Designing an antibody Fv against a helix-turn-helix protein

The target is a helix-turn-helix domain-containing protein from Gammaproteobacteria: MINLIFLNVLRLSNAAPLRVKNCKNELSIFRKFNELIEDHFMEHWSLAQYASHLAITEARLNEICKRLADISSKKLIFDRQMQEAKRLLIFTDDSINEICYQLGFKDPAYFSRFFQRHAGIRPSDFRNQHIQQ

The starting Fv, with heavy (HC) and light (LC) chains each numbered sequentially: VH: DVQLQESGPSLVKPSQTLSLTCSVTGDVPINNLVSWIRKFPGNRLEYMGFVLNKDMKLYNPSLKSRISITRDTSKNQYYLDLNSVTTEDTATYYCANSGFSYWGQGTLVTVSA VL: DIVLTQSPATLSVTPGNSVSLSCRASQSVDNEFHWYQQKSHESPRLLIKYATTLVSGIPSRFSGSGSGTDFTLSINSVETEDFGMYFCQQLGDLPYTFGGGTKLEIK

In silico complex, binder last:
């Protein structure tokens, strides 16, 4: 008796209105964060600047990103910067230094280390791998 | 720029499953998610839902257990399955990004015997 | 569900004149509210986000106002390419919902 009632409650709670209501505010913040990243990832806003524009704390923003997307708020920003770096390396003839400054980095040596940390190879090597085919 | 494109059958028989694919190309944001929206004859738009990850799915209650939205992040593809369709499910189906700034062209799906 | 009521259902206008389209929500959605244009054979195009913010690439003759329950889309000096359907959308509560649309047509 109790196990059958419990199983029915579990099925209903997966689609329960309470879960939907708890999601709406976090979905709004997550959507706005993604829009801010797209608008400002080349300006190198700090996480504090993003959180301030969303009227929440950095810790709360990070919790929302982990809950909704299973990824930290910082990594979402870094991934967008890396995505654009990879695009410029593959689809343009711009130098590594030009790409660095286009992405808002101030130091090409730092940019190269950043790229290598997140991609596992240097920018020049990444470009060469994708051009050979 | 981001481009979205719906694909799938244009004709589905009643009681079958309607299955559509949204392919996302261009400058695809890493934190990309896709919503499904449909437009019925007579210009009524209905938000259907989206998926964020394996444990976070948001569906319009009007569709209940008939709807399933999934994704393949390696292909930047998002899938809509709508079970047990009737003629009332005839509509143009759209996918759109999280900010609704980019929409696919839409695909008309007719449910008819 | 939050019901969005758009009025009028059809609005006839001579190019060069200005118009306002209304959308009323059955409960407050604060500023979680968007406006779309949809022409024949096209997908919806986002015009105004968050009630008042003009989307990049949209002509400045479009503007949005309102908050809470009453929202207005204004088109200053309507051009021939503006004719078509206009939809409002709320994102203040789940599920997200759309208005029934206003058809803007040549007078």
């Amino acid at each position: 008796m109790i196990n059958l009632i419990f199983l029915n409650v579990l099925r209903l709670s997966n689609a329960a209105p309470l879960r939907v209501k708890n999601c709406k505010n976090e979905l709004s913040i997550f959507r706005k964060f993604n829009e801010l990243i797209e608008d400002h990832f080349m300006e190198h806003w700090s996480l504090a600047q993003y959180a301030s524009h969303l009227a929440i704390t950095e810790a709360r923003l990070n919790e929302i990103c982990k809950r909704l997307a299973d990824i930290s708020s910082k990594k979402l920003i870094f991934d967008r910067q890396m995505q654009e770096a990879k695009r410029l390396l593959i689809f343009t003839d711009d130098s590594i230094n030009e790409i660095c400054y286009q992405l808002g980095f101030k130091d090409p040596a730092y940019f190269s280390r950043f790229f290598q940390r997140h991609a596992g190879i240097r920018p020049s090597d990444f470009r060469n791998q994708h051009i050979q085919q | 720029d981001v481009q979205l494109q719906e694909s799938g059958p244009s004709l589905v028989k009643p009681s079958q499953t309607l299955s559509l694919t949204c392919s996302v190309t261009g400058d695809v944001p890493i934190n990309n998610l896709v919503s499904w929206i449909r437009k019925f004859p007579g210009n009524r738009l209905e938000y259907m839902g989206f998926v964020l990850n394996k444990d976070m799915k948001l569906y319009n209650p009007s569709l209940k257990s008939r709807i399933s939205i999934t994704r393949d992040t390696s292909k930047n593809q998002y899938y809509l399955d709508l079970n047990s369709v009737t003629t009332e499910d005839t509509a143009t189906y759209y996918c759109a990004n999280s900010g609704f700034s980019y929409w696919g062209q839409g695909t008309l799906v007719t449910v008819s015997a | 569900d939050i019901v969005l009521t758009q009025s009028p259902a059809t609005l006839s206008v001579t190019p060069g004149n200005s118009v306002s389209l209304s959308c009323r929500a059955s409960q407050s959605v604060d500023n979680e509210f968007h406006w779309y244009q949809q022409k024949s054979h096209e997908s919806p195009r986002l015009l105004i986000k968050y009630a008042t913010t003009l989307v990049s690439g949209i002509p400045s003759r479009f503007s949005g106002s309102g908050s809470g329950t009453d929202f207005t889309l204004s088109i200053n000096s309507v051009e021939t390419e503006d004719f078509g359907m206009y939809f409002c959308q709320q994102l203040g509560d789940l599920p997200y919902t759309f208005g029934g649309g206003t058809k803007l047509e040549i007078k």

Every structure here, and every gain, loss or lack of change, is a computed estimate rather than a measurement.

1. What comes of swapping HC leucine 33 to alanine and HC serine 98 to glycine? Predicted affinity decreases sharply, so the starting design remains the parent. In the parent, HC Leu33 (CDR-H1) has no steady target contact and HC Ser98 (CDR-H3) only grazes target Arg31, so lost contacts hardly explain why the mutant cannot be placed reliably.

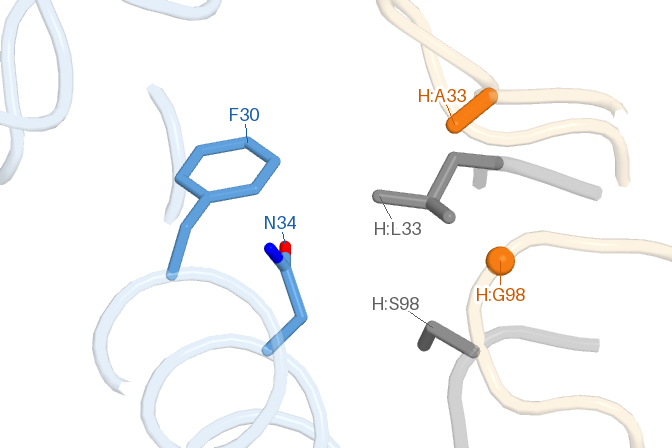
HC leucine 33 to alanine and serine 98 to glycine, with old side chains gray, new ones orange, and target Phe30 and Asn34 blue. The close-ups each come from a single predicted structure, whose polar contacts are dashed; a bond that most other predictions lack is treated as absent in the text.

2. How does CDR-L3 take LC leucine 91 to aspartate with LC aspartate 93 to glutamine? Predicted binding is greatly reduced. LC Leu91 rests against target Arg31, and LC Asp93 forms a salt bridge with target Lys24. The mutant's position is uncertain, but moving the negative charge may sacrifice both contacts.

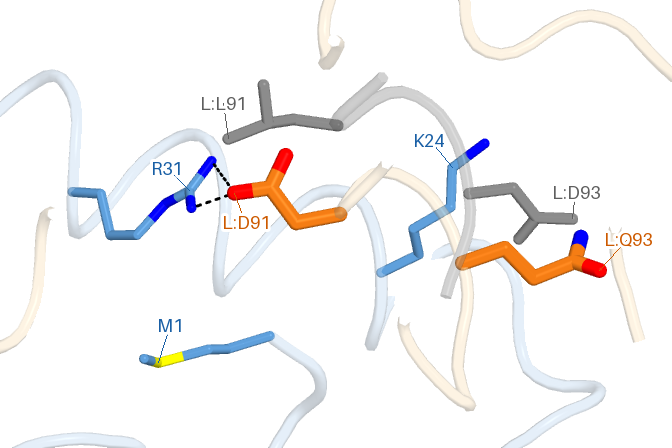
LC leucine 91 to aspartate and aspartate 93 to glutamine, with target Lys24 and Arg31.

3. What about HC valine 28 to isoleucine, isoleucine 30 to proline and methionine 56 to lysine, plus LC aspartate 93 to glutamate? The modelled interface deteriorates severely, leaving no credible arrangement. In the parent, the HC Val28 backbone hydrogen-bonds to target Gln83, while HC Ile30 and Met56 lie against target Asp79 and Leu68 respectively. Proline could distort CDR-H1, lysine may put charge beside a nonpolar partner, and glutamate could misalign the bridge to target Lys24.

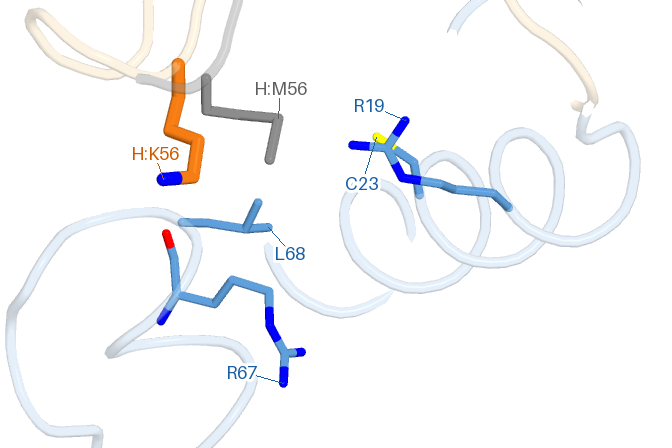
HC methionine 56 to lysine, with target Arg19, Cys23, Arg67 and Leu68.

4. What follows from HC methionine 56 to isoleucine and LC glutamate 32 to aspartate? The pair is predicted to weaken binding greatly. LC Glu32 (CDR-L1) hydrogen-bonds to target Ser28 and forms salt bridges with target Arg31 and Lys32. Aspartate may fall short of them, and branched isoleucine may fit target Leu68 less well, though no dependable model confirms either.

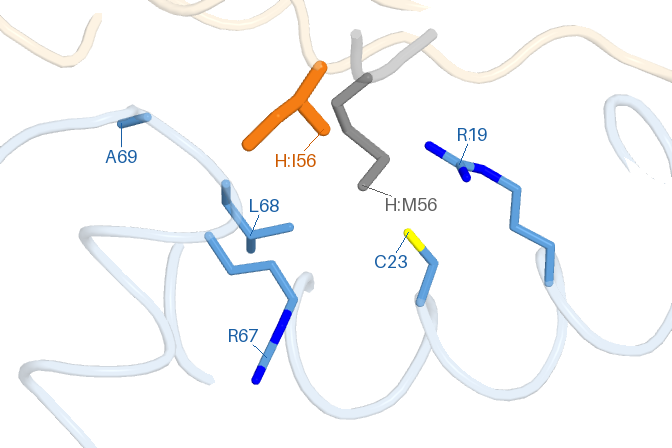
HC methionine 56 to isoleucine, overlaid on the parent's pose, with target Cys23 and Leu68.

5. How do HC proline 29 to valine and HC leucine 58 to threonine fare? Predicted affinity decreases steeply, and the mutant finds no clear placement. HC Pro29 (CDR-H1) merely brushes target Gln83, as HC Leu58 (CDR-H2) does target Leu27. Such faint contacts explain little, although proline may help shape its loop.

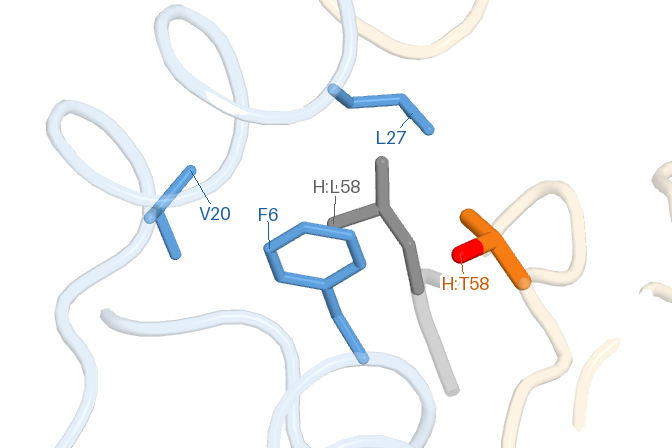
HC leucine 58 to threonine, with target Phe6, Val20 and Leu27.

6. What happens with HC leucine 33 to tyrosine and HC asparagine 53 to serine? Predicted affinity increases, and this mutant becomes the parent. Where leucine had no steady partner, HC Tyr33 meets target Phe30. HC Ser53 (CDR-H2) gives up asparagine's hydrogen bond to the target Leu68 backbone and only skims target Leu68 and Ala69. LC Tyr96 also loses its hydrogen bond to target Arg31. The new aromatic packing plausibly outweighs these losses, but neither swap is tested alone.

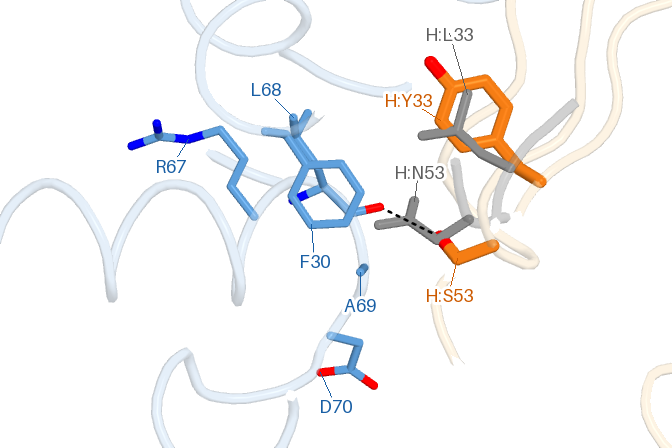
HC leucine 33 to tyrosine and asparagine 53 to serine, with target Phe30, Leu68 and Ala69.

7. What if HC tyrosine 33 to tryptophan joins LC tyrosine 50 to glutamine, leucine 91 to tyrosine and aspartate 93 to tryptophan? This set is expected to reduce affinity greatly, and yields no trustworthy complex. LC Tyr50 (CDR-L2) hydrogen-bonds to target Arg31 and Glu35 and lies against target Lys32 and Glu35. Its ring is removed, as is the charge facing target Lys24, while the bulkier residues may crowd target Phe30 and Arg31.

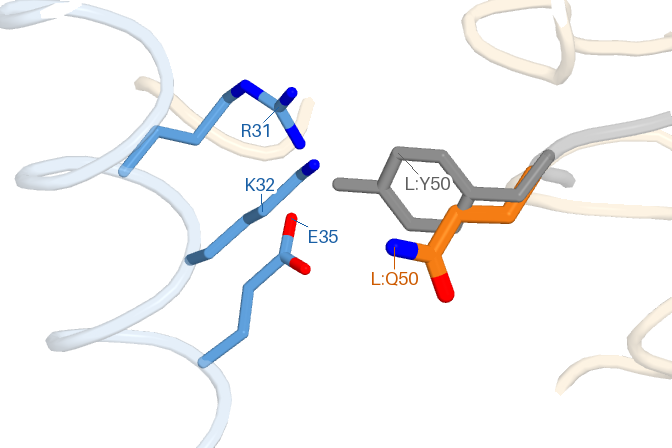
LC tyrosine 50 to glutamine, with target Arg31, Lys32 and Glu35.

8. Where do HC phenylalanine 50 to glutamine and LC asparagine 31 to glycine lead? Predicted binding is much reduced, with no settled orientation. HC Phe50 (CDR-H2) sits against target Leu27, whereas LC Asn31 (CDR-L1) scarcely reaches target Lys32. Polar glutamine may suit that leucine poorly, and glycine may loosen its loop.

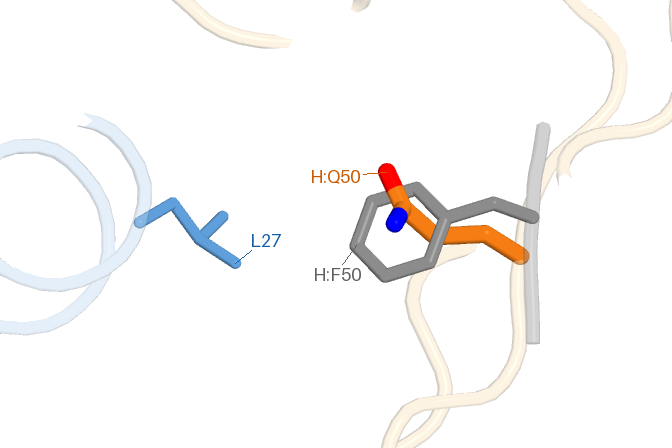
HC phenylalanine 50 to glutamine, with target Leu27.

9. How about HC valine 28 to glutamine and tyrosine 33 to leucine, with LC glycine 92 to leucine and aspartate 93 to glutamate? The modelled interface deteriorates badly, and its contacts become unreadable. Restoring leucine removes the ring that meets target Phe30. The LC swaps could disturb the salt bridge to target Lys24, a residue LC Gly92 just brushes. HC Val28 bonds to target Gln83 through its backbone, so that swap's role is unclear.

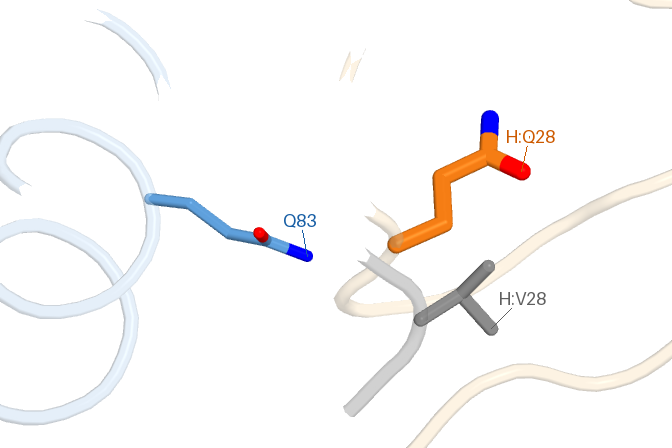
HC valine 28 to glutamine, with target Gln83.

10. What do HC asparagine 31 to glutamine and LC leucine 94 to isoleucine do? Predicted binding is essentially unchanged, and the parent stays. The longer HC Gln31 (CDR-H1) keeps the contact with target Leu76, adds a hydrogen bond to its backbone and reaches target Asp79. However, the Fv shifts, HC Ile30 leaves target Asp79, and LC Ile94 (CDR-L3) retains target Lys24 but loses target Leu27. Gains and losses seem to cancel.

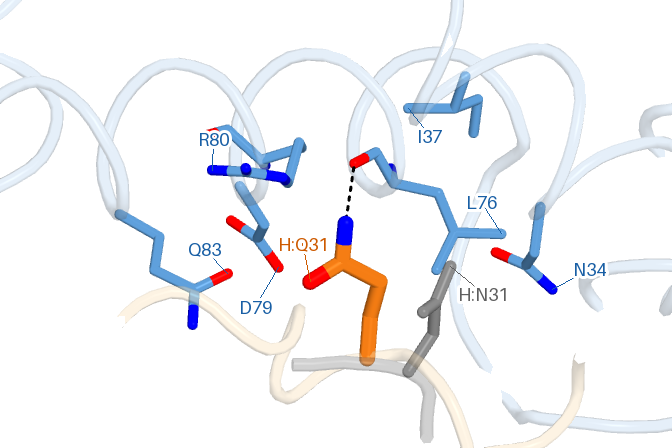
HC asparagine 31 to glutamine, with target Leu76 and Asp79.

11. What results from HC tyrosine 59 to lysine and LC tyrosine 50 to arginine? Predicted affinity decreases drastically. HC Tyr59 (CDR-H2) has no lasting target contact, but LC Tyr50 engages target Arg31, Lys32 and Glu35. Arginine could pair with the glutamate yet be repelled by its basic neighbours; the model is too uncertain to tell.

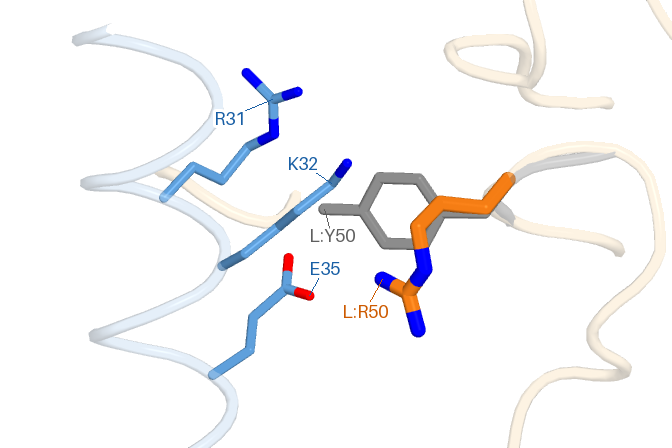
LC tyrosine 50 to arginine, overlaid on the parent's pose, with target Arg31, Lys32 and Glu35.

12. And HC serine 53 to tryptophan with LC lysine 49 to asparagine? These swaps are predicted to weaken binding severely, leaving no convincing fit. HC Ser53 lightly touches target Leu68 and Ala69, and framework residue LC Lys49 grazes target Glu35. With so little contact to lose, crowding by tryptophan is one possible cause.

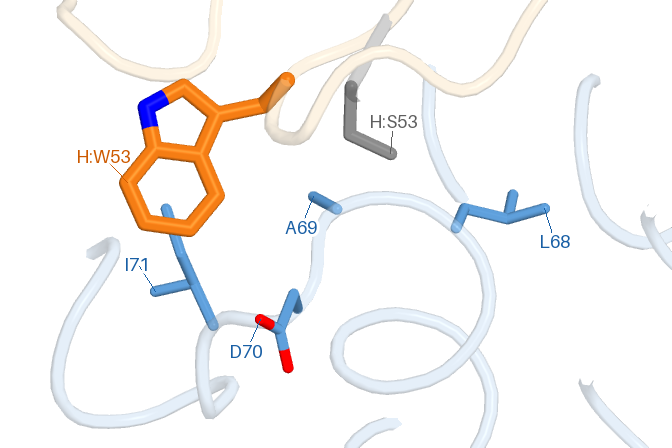
HC serine 53 to tryptophan, overlaid on the parent's pose, with target Leu68 and Ala69.

13. How does the Fv respond to LC leucine 91 to arginine and LC tyrosine 96 to arginine? Predicted binding is sharply reduced, and no reliable complex emerges. In the parent's CDR-L3, LC Leu91 leans on target Arg31, while LC Tyr96 skims target Leu27 and Arg31. The added positive charges probably repel that arginine.

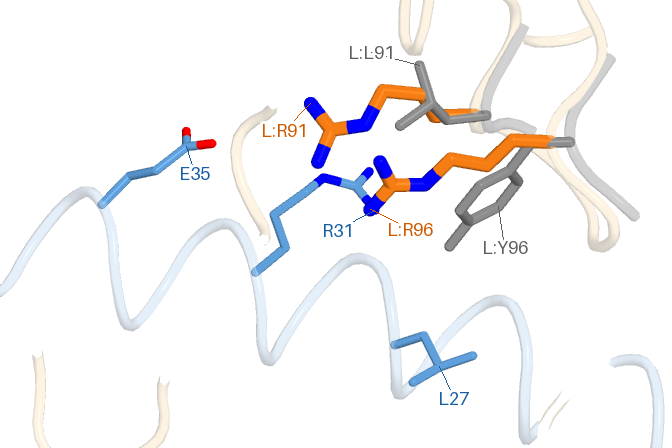
LC leucine 91 and tyrosine 96 to arginine, overlaid on the parent's pose, with target Leu27, Arg31 and Glu35.

14. What is the effect of HC aspartate 27 to glutamate, valine 28 to alanine, phenylalanine 50 to isoleucine and tyrosine 59 to histidine? The modelled interface improves, making this mutant the parent. HC Asp27 only grazes target Gln83 and Arg87, whereas HC Glu27 hydrogen-bonds through its backbone to target Gln83; HC Ala28 keeps valine's equivalent bond. HC Ile50 gives up target Leu27, and HC His59, like tyrosine, has no steady partner. As the Fv shifts, HC Leu52 picks up target Leu27, and HC Tyr33 and Ser53 settle against target Ala69. This repacking may explain the gain, which no single swap can claim.

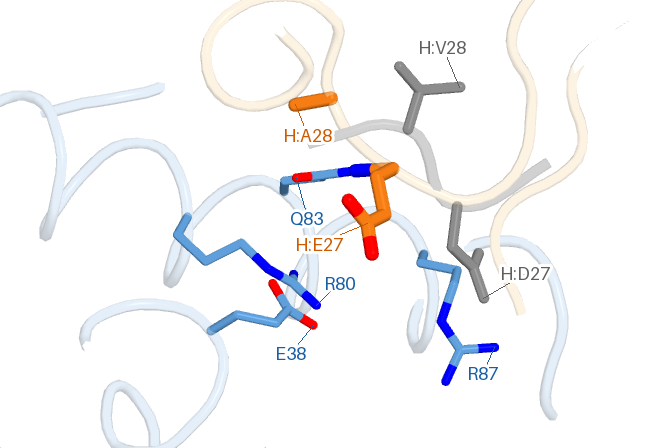
HC aspartate 27 to glutamate and valine 28 to alanine, with target Gln83 and Arg87.

15. What of HC tyrosine 33 to tryptophan and serine 98 to alanine, alongside LC tyrosine 50 to tryptophan and leucine 94 to valine? They are expected to reduce affinity greatly, and the mutant's placement is unresolved. Tryptophan may be too large where HC Tyr33 meets target Phe30 and Ala69, and it lacks the hydroxyl that LC Tyr50 offers near target Arg31 and Glu35. The smaller swaps could alter contacts with target Arg31 and Lys24.

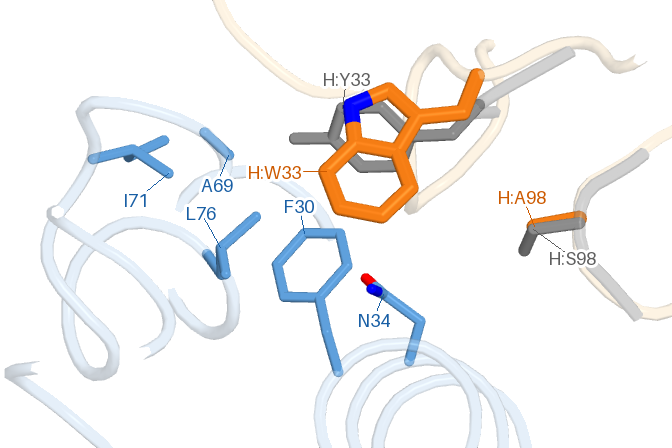
HC tyrosine 33 to tryptophan and serine 98 to alanine, overlaid on the parent's pose, with target Phe30 and Ala69.

16. How do HC glutamate 27 to aspartate, tyrosine 33 to phenylalanine and leucine 52 to methionine combine with LC aspartate 93 to isoleucine? Predicted affinity decreases, so the parent stands. The Fv binds differently in this model: HC Phe33 meets target Gln102 instead of Phe30 and Ala69, and HC Met52 meets target Glu98 instead of Leu27, Phe30 and Leu68. HC Asp27 loses target Gln83, while LC Ile93 only brushes target Asn97. Losing the salt bridge to target Lys24 may encourage the move.

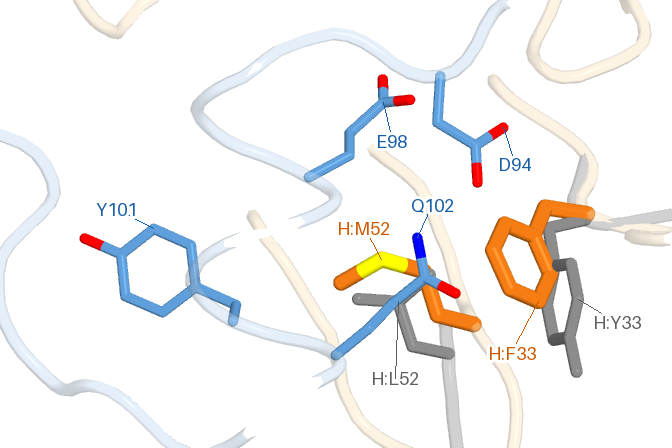
HC tyrosine 33 to phenylalanine and leucine 52 to methionine, with the parent overlaid on the mutant's pose near target Glu98 and Gln102.

The best design is mutant 14, which also carries the swaps of mutant 6. Its predicted binding is greatly improved over the start, with moderate confidence in the modelled interface: VH: DVQLQESGPSLVKPSQTLSLTCSVTGEAPINNYVSWIRKFPGNRLEYMGIVLSKDMKLHNPSLKSRISITRDTSKNQYYLDLNSVTTEDTATYYCANSGFSYWGQGTLVTVSA VL: DIVLTQSPATLSVTPGNSVSLSCRASQSVDNEFHWYQQKSHESPRLLIKYATTLVSGIPSRFSGSGSGTDFTLSINSVETEDFGMYFCQQLGDLPYTFGGGTKLEIK

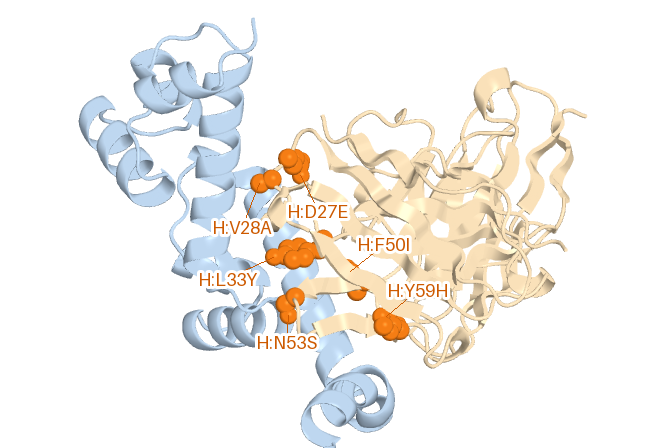
The final complex, with the target pale blue, the Fv pale orange and side chains that differ from the start as orange spheres.

What does this target want from a binder? The predictions favor nonpolar packing around target Leu27, Phe30, Leu68 and Ala69, supplied by HC Tyr33, Leu52, Met56 and Leu58. Beside them, small HC Ser53 hydrogen-bonds to the target Leu68 backbone in the final model. The backbones of HC Glu27 and Ala28 hold target Gln83, and HC Ile30 rests on target Asp79.

Against the target's basic patch, the predictions favor acids of a particular reach: LC Glu32 for target Arg31 and Lys32, and LC Asp93 for target Lys24. LC Tyr50 and Tyr96 add hydrogen bonds, and LC Leu91 and Leu94 add packing. The predictions disfavor replacing or resizing those acids, adding positive charge near target Arg31, replacing LC Tyr50, LC Leu91 or HC Met56, and putting tryptophan at HC 33 or 53. Because every mutant combines swaps, each of these preferences remains an inference.